# Fitting a minibinder to the response regulator MprA

The surface this binder covers on MprA, a bacterial response regulator, is a patchwork of helices and loops, with hydrophobic side chains lying among charged and polar ones. The 77-residue minibinder meets it with a helix, a strand and nearby loops.

Target sequence: MAETTILLVDDDDDLLEVNRLALEAAGFGVLIAHHSAEALAIVQQHTIHGIVLDVMMQTRDEGFHLARVLRKTPQTRNVPILMLTGVNAESARQGHPLRLSDDDRDEMWLPVDRFLDKPVSPERLIAMLRELLGE

Starting binder: SNKNLEELPIYESELNGITYILRIIVDKDTKDAVVTVIDDDGFTATLTRKLLSLKPIFFQIQIQRVLKEFRKIKAAQ

A model of the two together, with the target as the first chain:
Amino acid sequence: MAETTILLVDDDDDLLEVNRLALEAAGFGVLIAHHSAEALAIVQQHTIHGIVLDVMMQTRDEGFHLARVLRKTPQTRNVPILMLTGVNAESARQGHPLRLSDDDRDEMWLPVDRFLDKPVSPERLIAMLRELLGE
Amino acid sequence: SNKNLEELPIYESELNGITYILRIIVDKDTKDAVVTVIDDDGFTATLTRKLLSLKPIFFQIQIQRVLKEFRKIKAAQ
């Protein structure tokens, strides 16, 4: 049977290792990218069934931009994208009420399937991925 | 009046081949902002929003919310 392969895109090595081990234990194949260029190279070489994408890589909005590129890329146009975001936690630390939510999804600017607020447990991550994959 | 108004530098955003120019005047005390948007067709609208943070990621989220509403206003013409 074909293995379901998840691409994890994040520049946090500790978080990547925790999530990789948990996903592999749950029966997923896992590929890792630390930034957009690496992720785009991987999707050209591998069949990807789901993408977990961090918004705030290196304090930039690289994750937002990568989501838009992936939707324009034939290999990944229809692949579910789950976005992990620290935006709401950072907003709380700064003391303002700005919240990123599913209402901010937009086919032009933010074409992702779902958001999860960091910190997210590996169990919650797996449950959401299975939901998006129809499992 | 005693308002502490500040005009931000002109902001330009390009999305899906469309260029938007935004002029933002913000009250530093209340965080109320008046945002005038013009697109490359020359359509112009003025919106009022809270501008809660100028840090890049938060600023972009807030700007995109303004642009989403701007697009709805234009589509209703």

Every structure and binding effect described here is computed rather than measured. Each design adds substitutions to the reference, the best binder so far, and they carry forward only if predicted binding improves.

## Design 1

Problem: Consider L15Q+Q60Y+K68R. Does it raise, lower or preserve predicted binding?

Solution: It preserves it. In the reference, binder L15 rests against target M108 and W109, while binder Q60 and K68 hydrogen-bond to target D61 and the target backbone, respectively. The variant cannot be placed reliably, so its contacts are unknown.

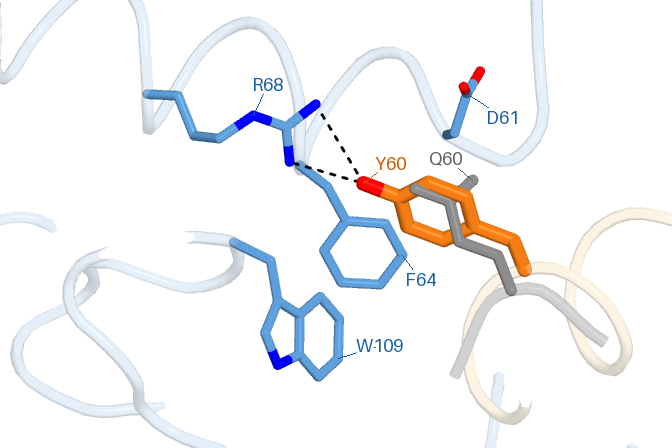
Q60Y, with the old side chain gray, the new one orange, and target D61, F64, R68 and W109 blue. Dashes in these pictures mark polar contacts in a single prediction; the discussion ignores those that don't recur across predictions.

## Design 2

Problem: Is the F58W+I61M variant predicted to bind more tightly than the reference?

Solution: No, predicted binding is weaker. Binder helix residues F58 and I61 cover a hydrophobic patch that includes target F64, V87, L98 and L100. The replacements may fit it less well, though their placement is uncertain.

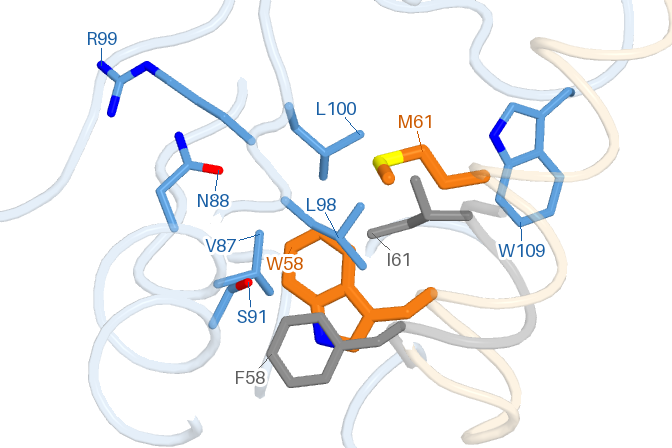
F58W+I61M with target V87, S91, L98 and L100.

## Design 3

Problem: Could L15Q+Q60Y give the binder a tighter hold?

Solution: No, the predicted hold stays similar. Binder Y60 trades glutamine's hydrogen bond to target D61 for one to target R68, and lies against D61, F64 and W109. On the binder strand, Q15 only grazes target M108 and W109, so gains and losses may cancel.

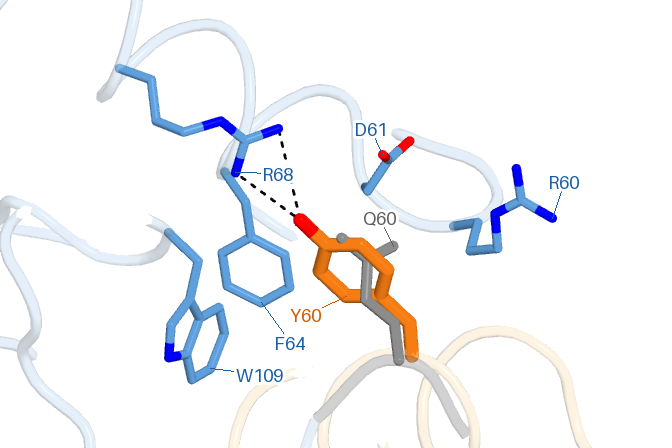
Q60Y with target D61, F64, R68 and W109.

## Design 4

Problem: Determine whether predicted binding rises after S13T+Q60Y.

Solution: Yes, it rises, making this the reference. Binder Y60 again meets target F64 and W109 and hydrogen-bonds to target R68, while binder L15 keeps its packing. A ring plausibly suits these aromatic neighbors. Strand position 13 has no lasting target contact before or after, leaving its contribution unexplained.

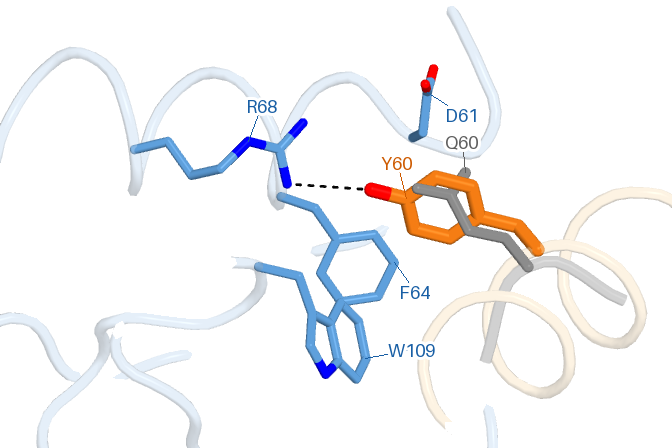
Q60Y beside target D61, F64, R68 and W109.

## Design 5

Problem: With L15Q+K55D+I57V, would the binder hold the target more firmly?

Solution: Yes, more firmly in the prediction, and all three carry forward. Reversing the charge at binder loop position 55 adds a salt bridge to target R60 and a hydrogen bond to Q94, perhaps outweighing repulsion from target E90. Binder V57 keeps isoleucine's partners and adds target M56, while binder Q15 gives up most of leucine's packing.

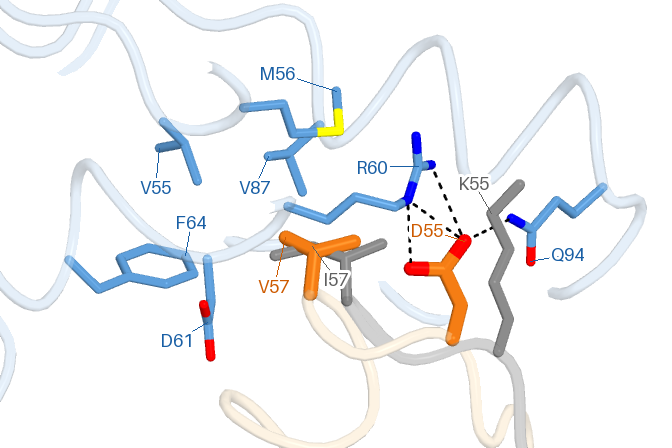
K55D+I57V with target M56, R60, F64 and Q94.

## Design 6

Problem: Does D55E+Y60K sacrifice binding strength?

Solution: Yes, predicted strength drops sharply. No dependable bound structure emerges. Lysine removes the ring that lies against target F64 and W109 and may repel target R68, while the longer glutamate could misalign the salt bridge to target R60.

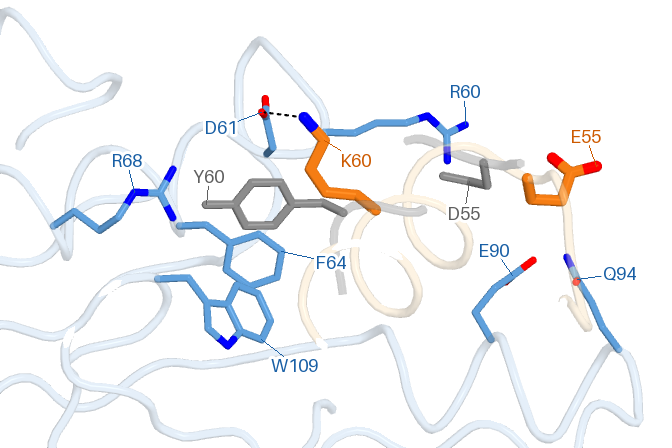
D55E+Y60K with target R60, F64, R68 and W109.

## Design 7

Problem: Consider L52V+V57R. Does it raise, lower or preserve predicted binding?

Solution: It lowers it greatly. Binder V52 keeps leucine's loop contacts. Binder R57 forms a salt bridge with target E90 but leaves F64 and V87, and binder D55 loses its bridge to target R60. A long, charged side chain seems ill suited to valine's niche.

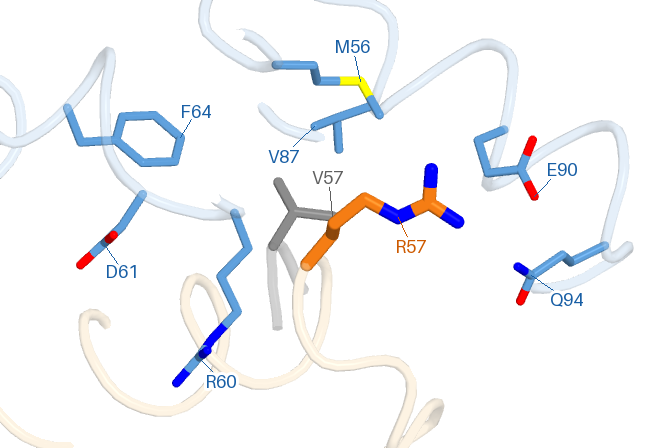
V57R with target M56, F64, V87 and E90.

## Design 8

Problem: Is the L52Y+D55Q+F58R variant expected to bind more tightly than the reference?

Solution: No, predicted binding is far weaker. The binder loses both the charge that pairs with target R60 and the ring covering target V87 and L98. Either could matter, but the new arrangement is too uncertain to tell.

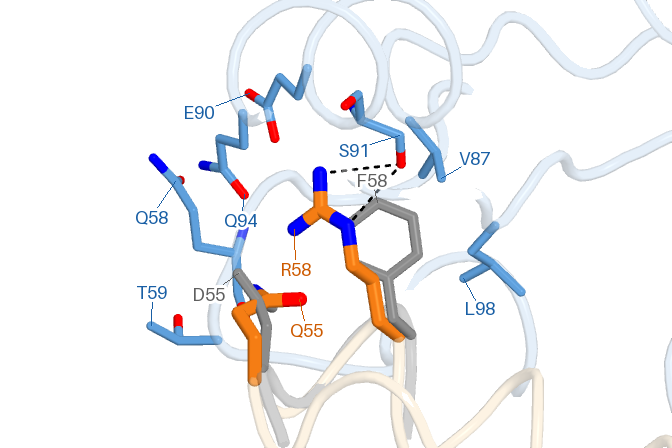
D55Q+F58R with target V87, E90, Q94 and L98.

## Design 9

Problem: Could Y20W+Q64T tighten the binder's hold?

Solution: Yes, the predicted hold is tighter, and this becomes the reference. Binder W20 reaches from its strand to target M108 and W109, where tyrosine makes no lasting contact. On the helix, T64 keeps target W109 and adds L110. Binder Q15 also gains hydrogen bonds to target R68 and the M108 backbone. Together, the substitutions appear to enclose this hydrophobic loop better.

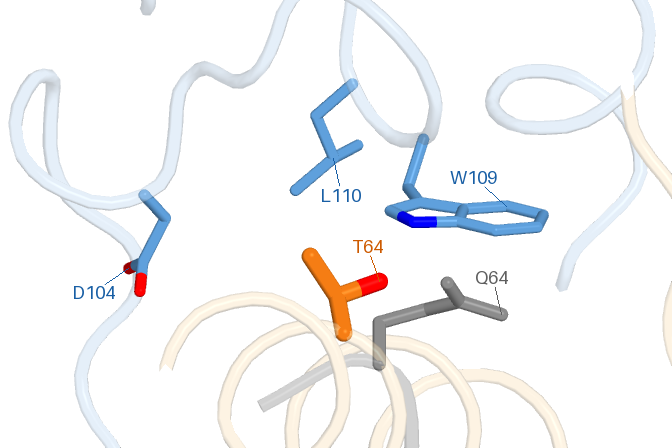
Q64T with target D104, W109 and L110.

## Design 10

Problem: Determine whether predicted binding rises after N16D+R65F.

Solution: No, it falls steeply. Binder loop residue N16 only brushes target K72, but binder R65 pairs with target D104 and hydrogen-bonds to the R99 backbone. Phenylalanine's side chain can do neither, a plausible cost, although the variant's contacts are unresolved.

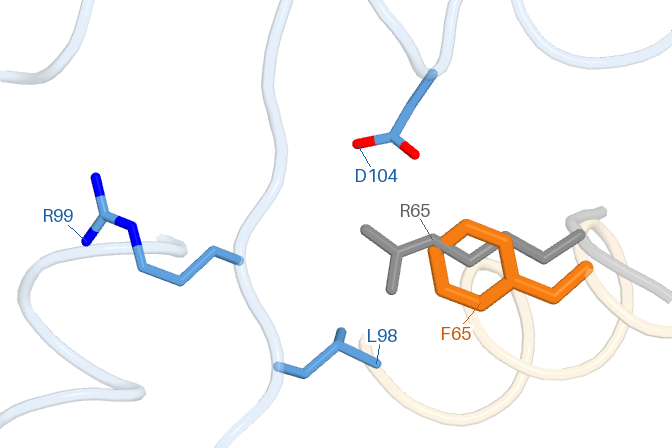
R65F with target L98, R99 and D104.

## Design 11

Problem: Given Q15V+V57Q, would the binder hold on more firmly?

Solution: No, the modelled hold is much less firm. Binder V15 loses glutamine's hydrogen bonds to target R68, K72 and the M108 backbone. Binder Q57, like arginine earlier, leaves target F64 and V87 for E90, again suggesting that this position prefers a nonpolar side chain.

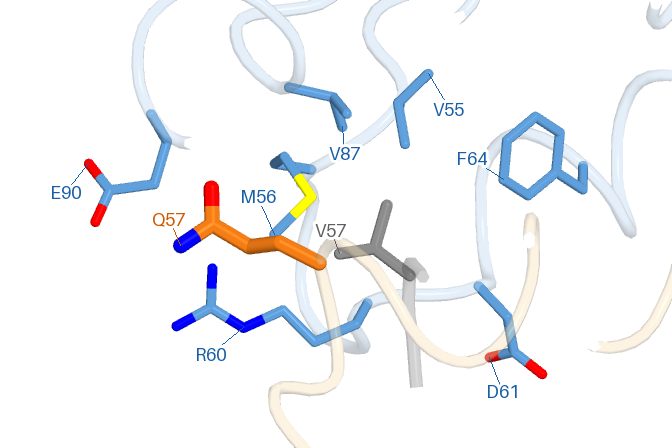
V57Q with target M56, F64, V87 and E90.

## Design 12

Problem: Does P56E+R71K sacrifice binding strength?

Solution: Yes, predicted strength is lost. Binder K71 preserves the salt bridge to target D106. At the start of the binder helix, E56 puts a negative charge beside target D61, so repulsion is a possible cause.

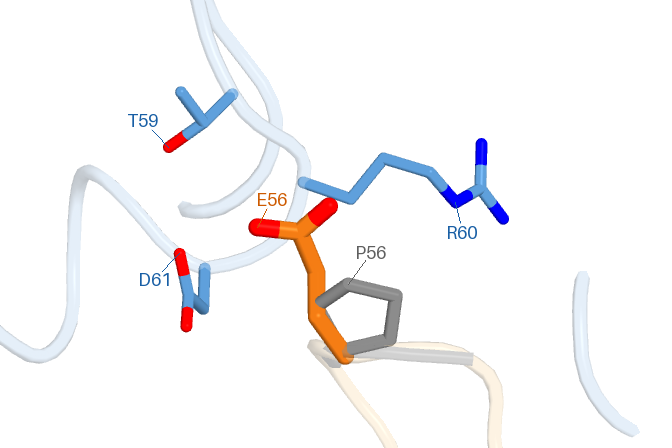
P56E with target T59, R60 and D61.

## Design 13

Problem: Consider R23K+L51Y+K68R. Does predicted binding rise, fall or hold steady?

Solution: It holds steady, so the reference stands. Binder R68 keeps lysine's hydrogen bonds to the backbone of target D103, D104 and R105, and strand position 23 stays out of the interface. Binder Y51 adds loop contacts with target H96 and P97, without evident net benefit.

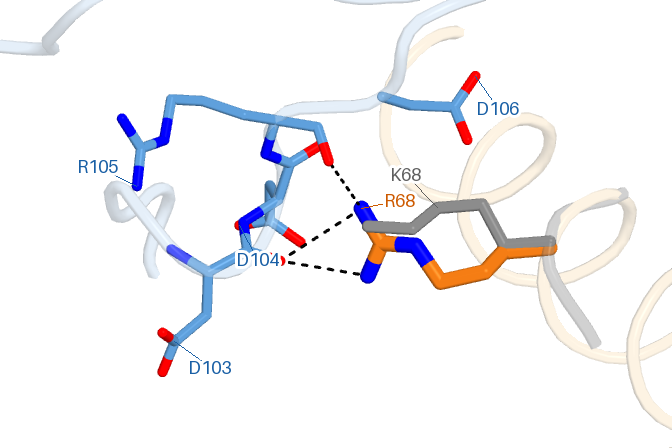
K68R with target D103, D104, R105 and D106.

## Design 14

Problem: Is the Q15L+Y60D+T64Q variant predicted to bind more tightly than the reference?

Solution: No, predicted binding is much weaker. Binder D60 replaces aromatic packing with a negative charge near target D61. Binder L15 loses glutamine's hydrogen bonds, and binder Q64 lacks threonine's contact with target L110. All three may contribute.

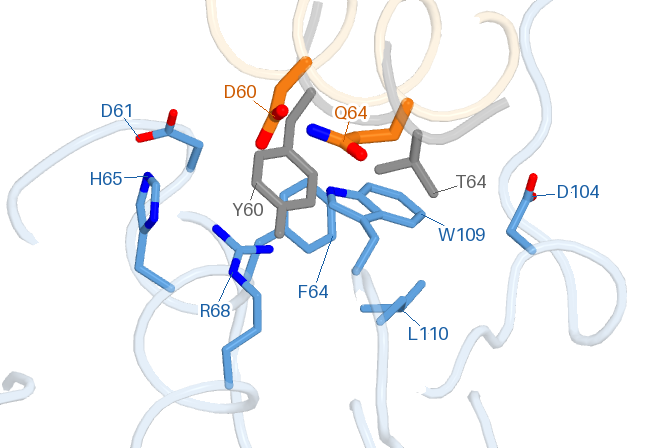
Y60D+T64Q with target D61, F64, W109 and L110.

## Design 15

Problem: Could Y60H+R71Q give a tighter hold?

Solution: No, the predicted hold is far looser. Histidine may be too short to reproduce tyrosine's packing and its hydrogen bond, now to the target W109 backbone. Glutamine cannot keep the salt bridge to target D106. Without a reliable structure, both explanations are tentative.

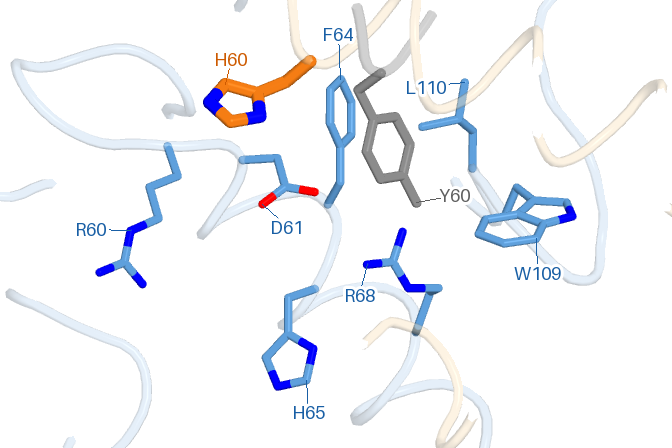
Y60H with target F64, H65, W109 and L110.

## Design 16

Problem: Determine whether predicted binding rises after L52I+P56G.

Solution: No, it falls a long way. Binder I52 still touches target H96 and P97, but binder G56 loses proline's contact with target D61, and the binder strand loses its hydrogen bonds to target R68. Flexible glycine may loosen the start of the helix and shift the interface.

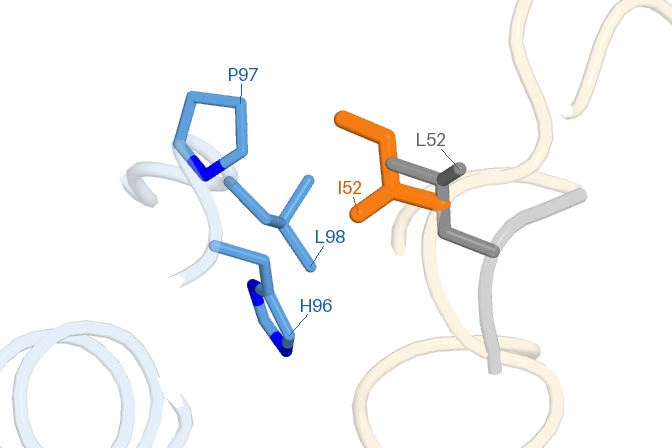
L52I with target H96, P97 and L98.

## What MprA wants from a binder

The best binder is design 9, which carries S13T+L15Q+Y20W+K55D+I57V+Q60Y+Q64T. It is predicted to bind far better than the starting binder, with a confidently modelled interface.

Final binder: SNKNLEELPIYETEQNGITWILRIIVDKDTKDAVVTVIDDDGFTATLTRKLLSLDPVFFYIQITRVLKEFRKIKAAQ

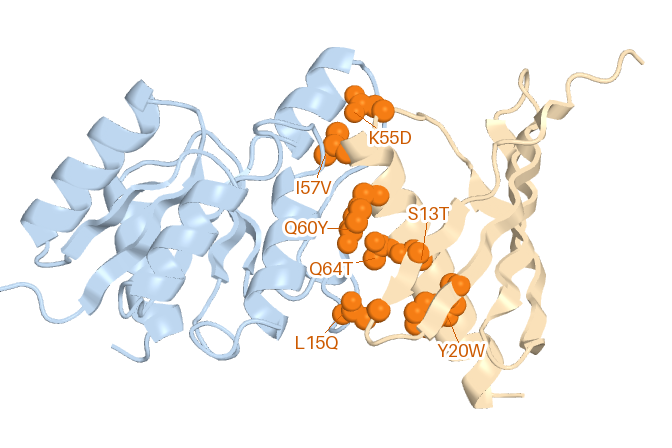
The final complex, with the target pale blue, the binder pale orange and side chains that differ from the start as orange spheres.

The predictions favor a binder helix with a hydrophobic center: compact V57, aromatic F58 and branched I61 over target F64, V87 and L98. Beside it, binder W20, Y60 and T64 gather two aromatic rings and a short side chain around target W109, while Q15 supplies hydrogen bonds in that setting.

At the edges, they favor complementary charges: binder D55 opposite target R60, binder R65 opposite target D104, and a positive residue at 71 opposite target D106. Lysine or arginine at binder position 68 can engage the target backbone.

Because the substitutions come in groups, individual preferences remain inferences. Still, the predictions argue against long polar side chains at binder position 57, glycine or glutamate in place of P56, lysine, aspartate or histidine in place of Y60, and giving up F58 or the salt bridges.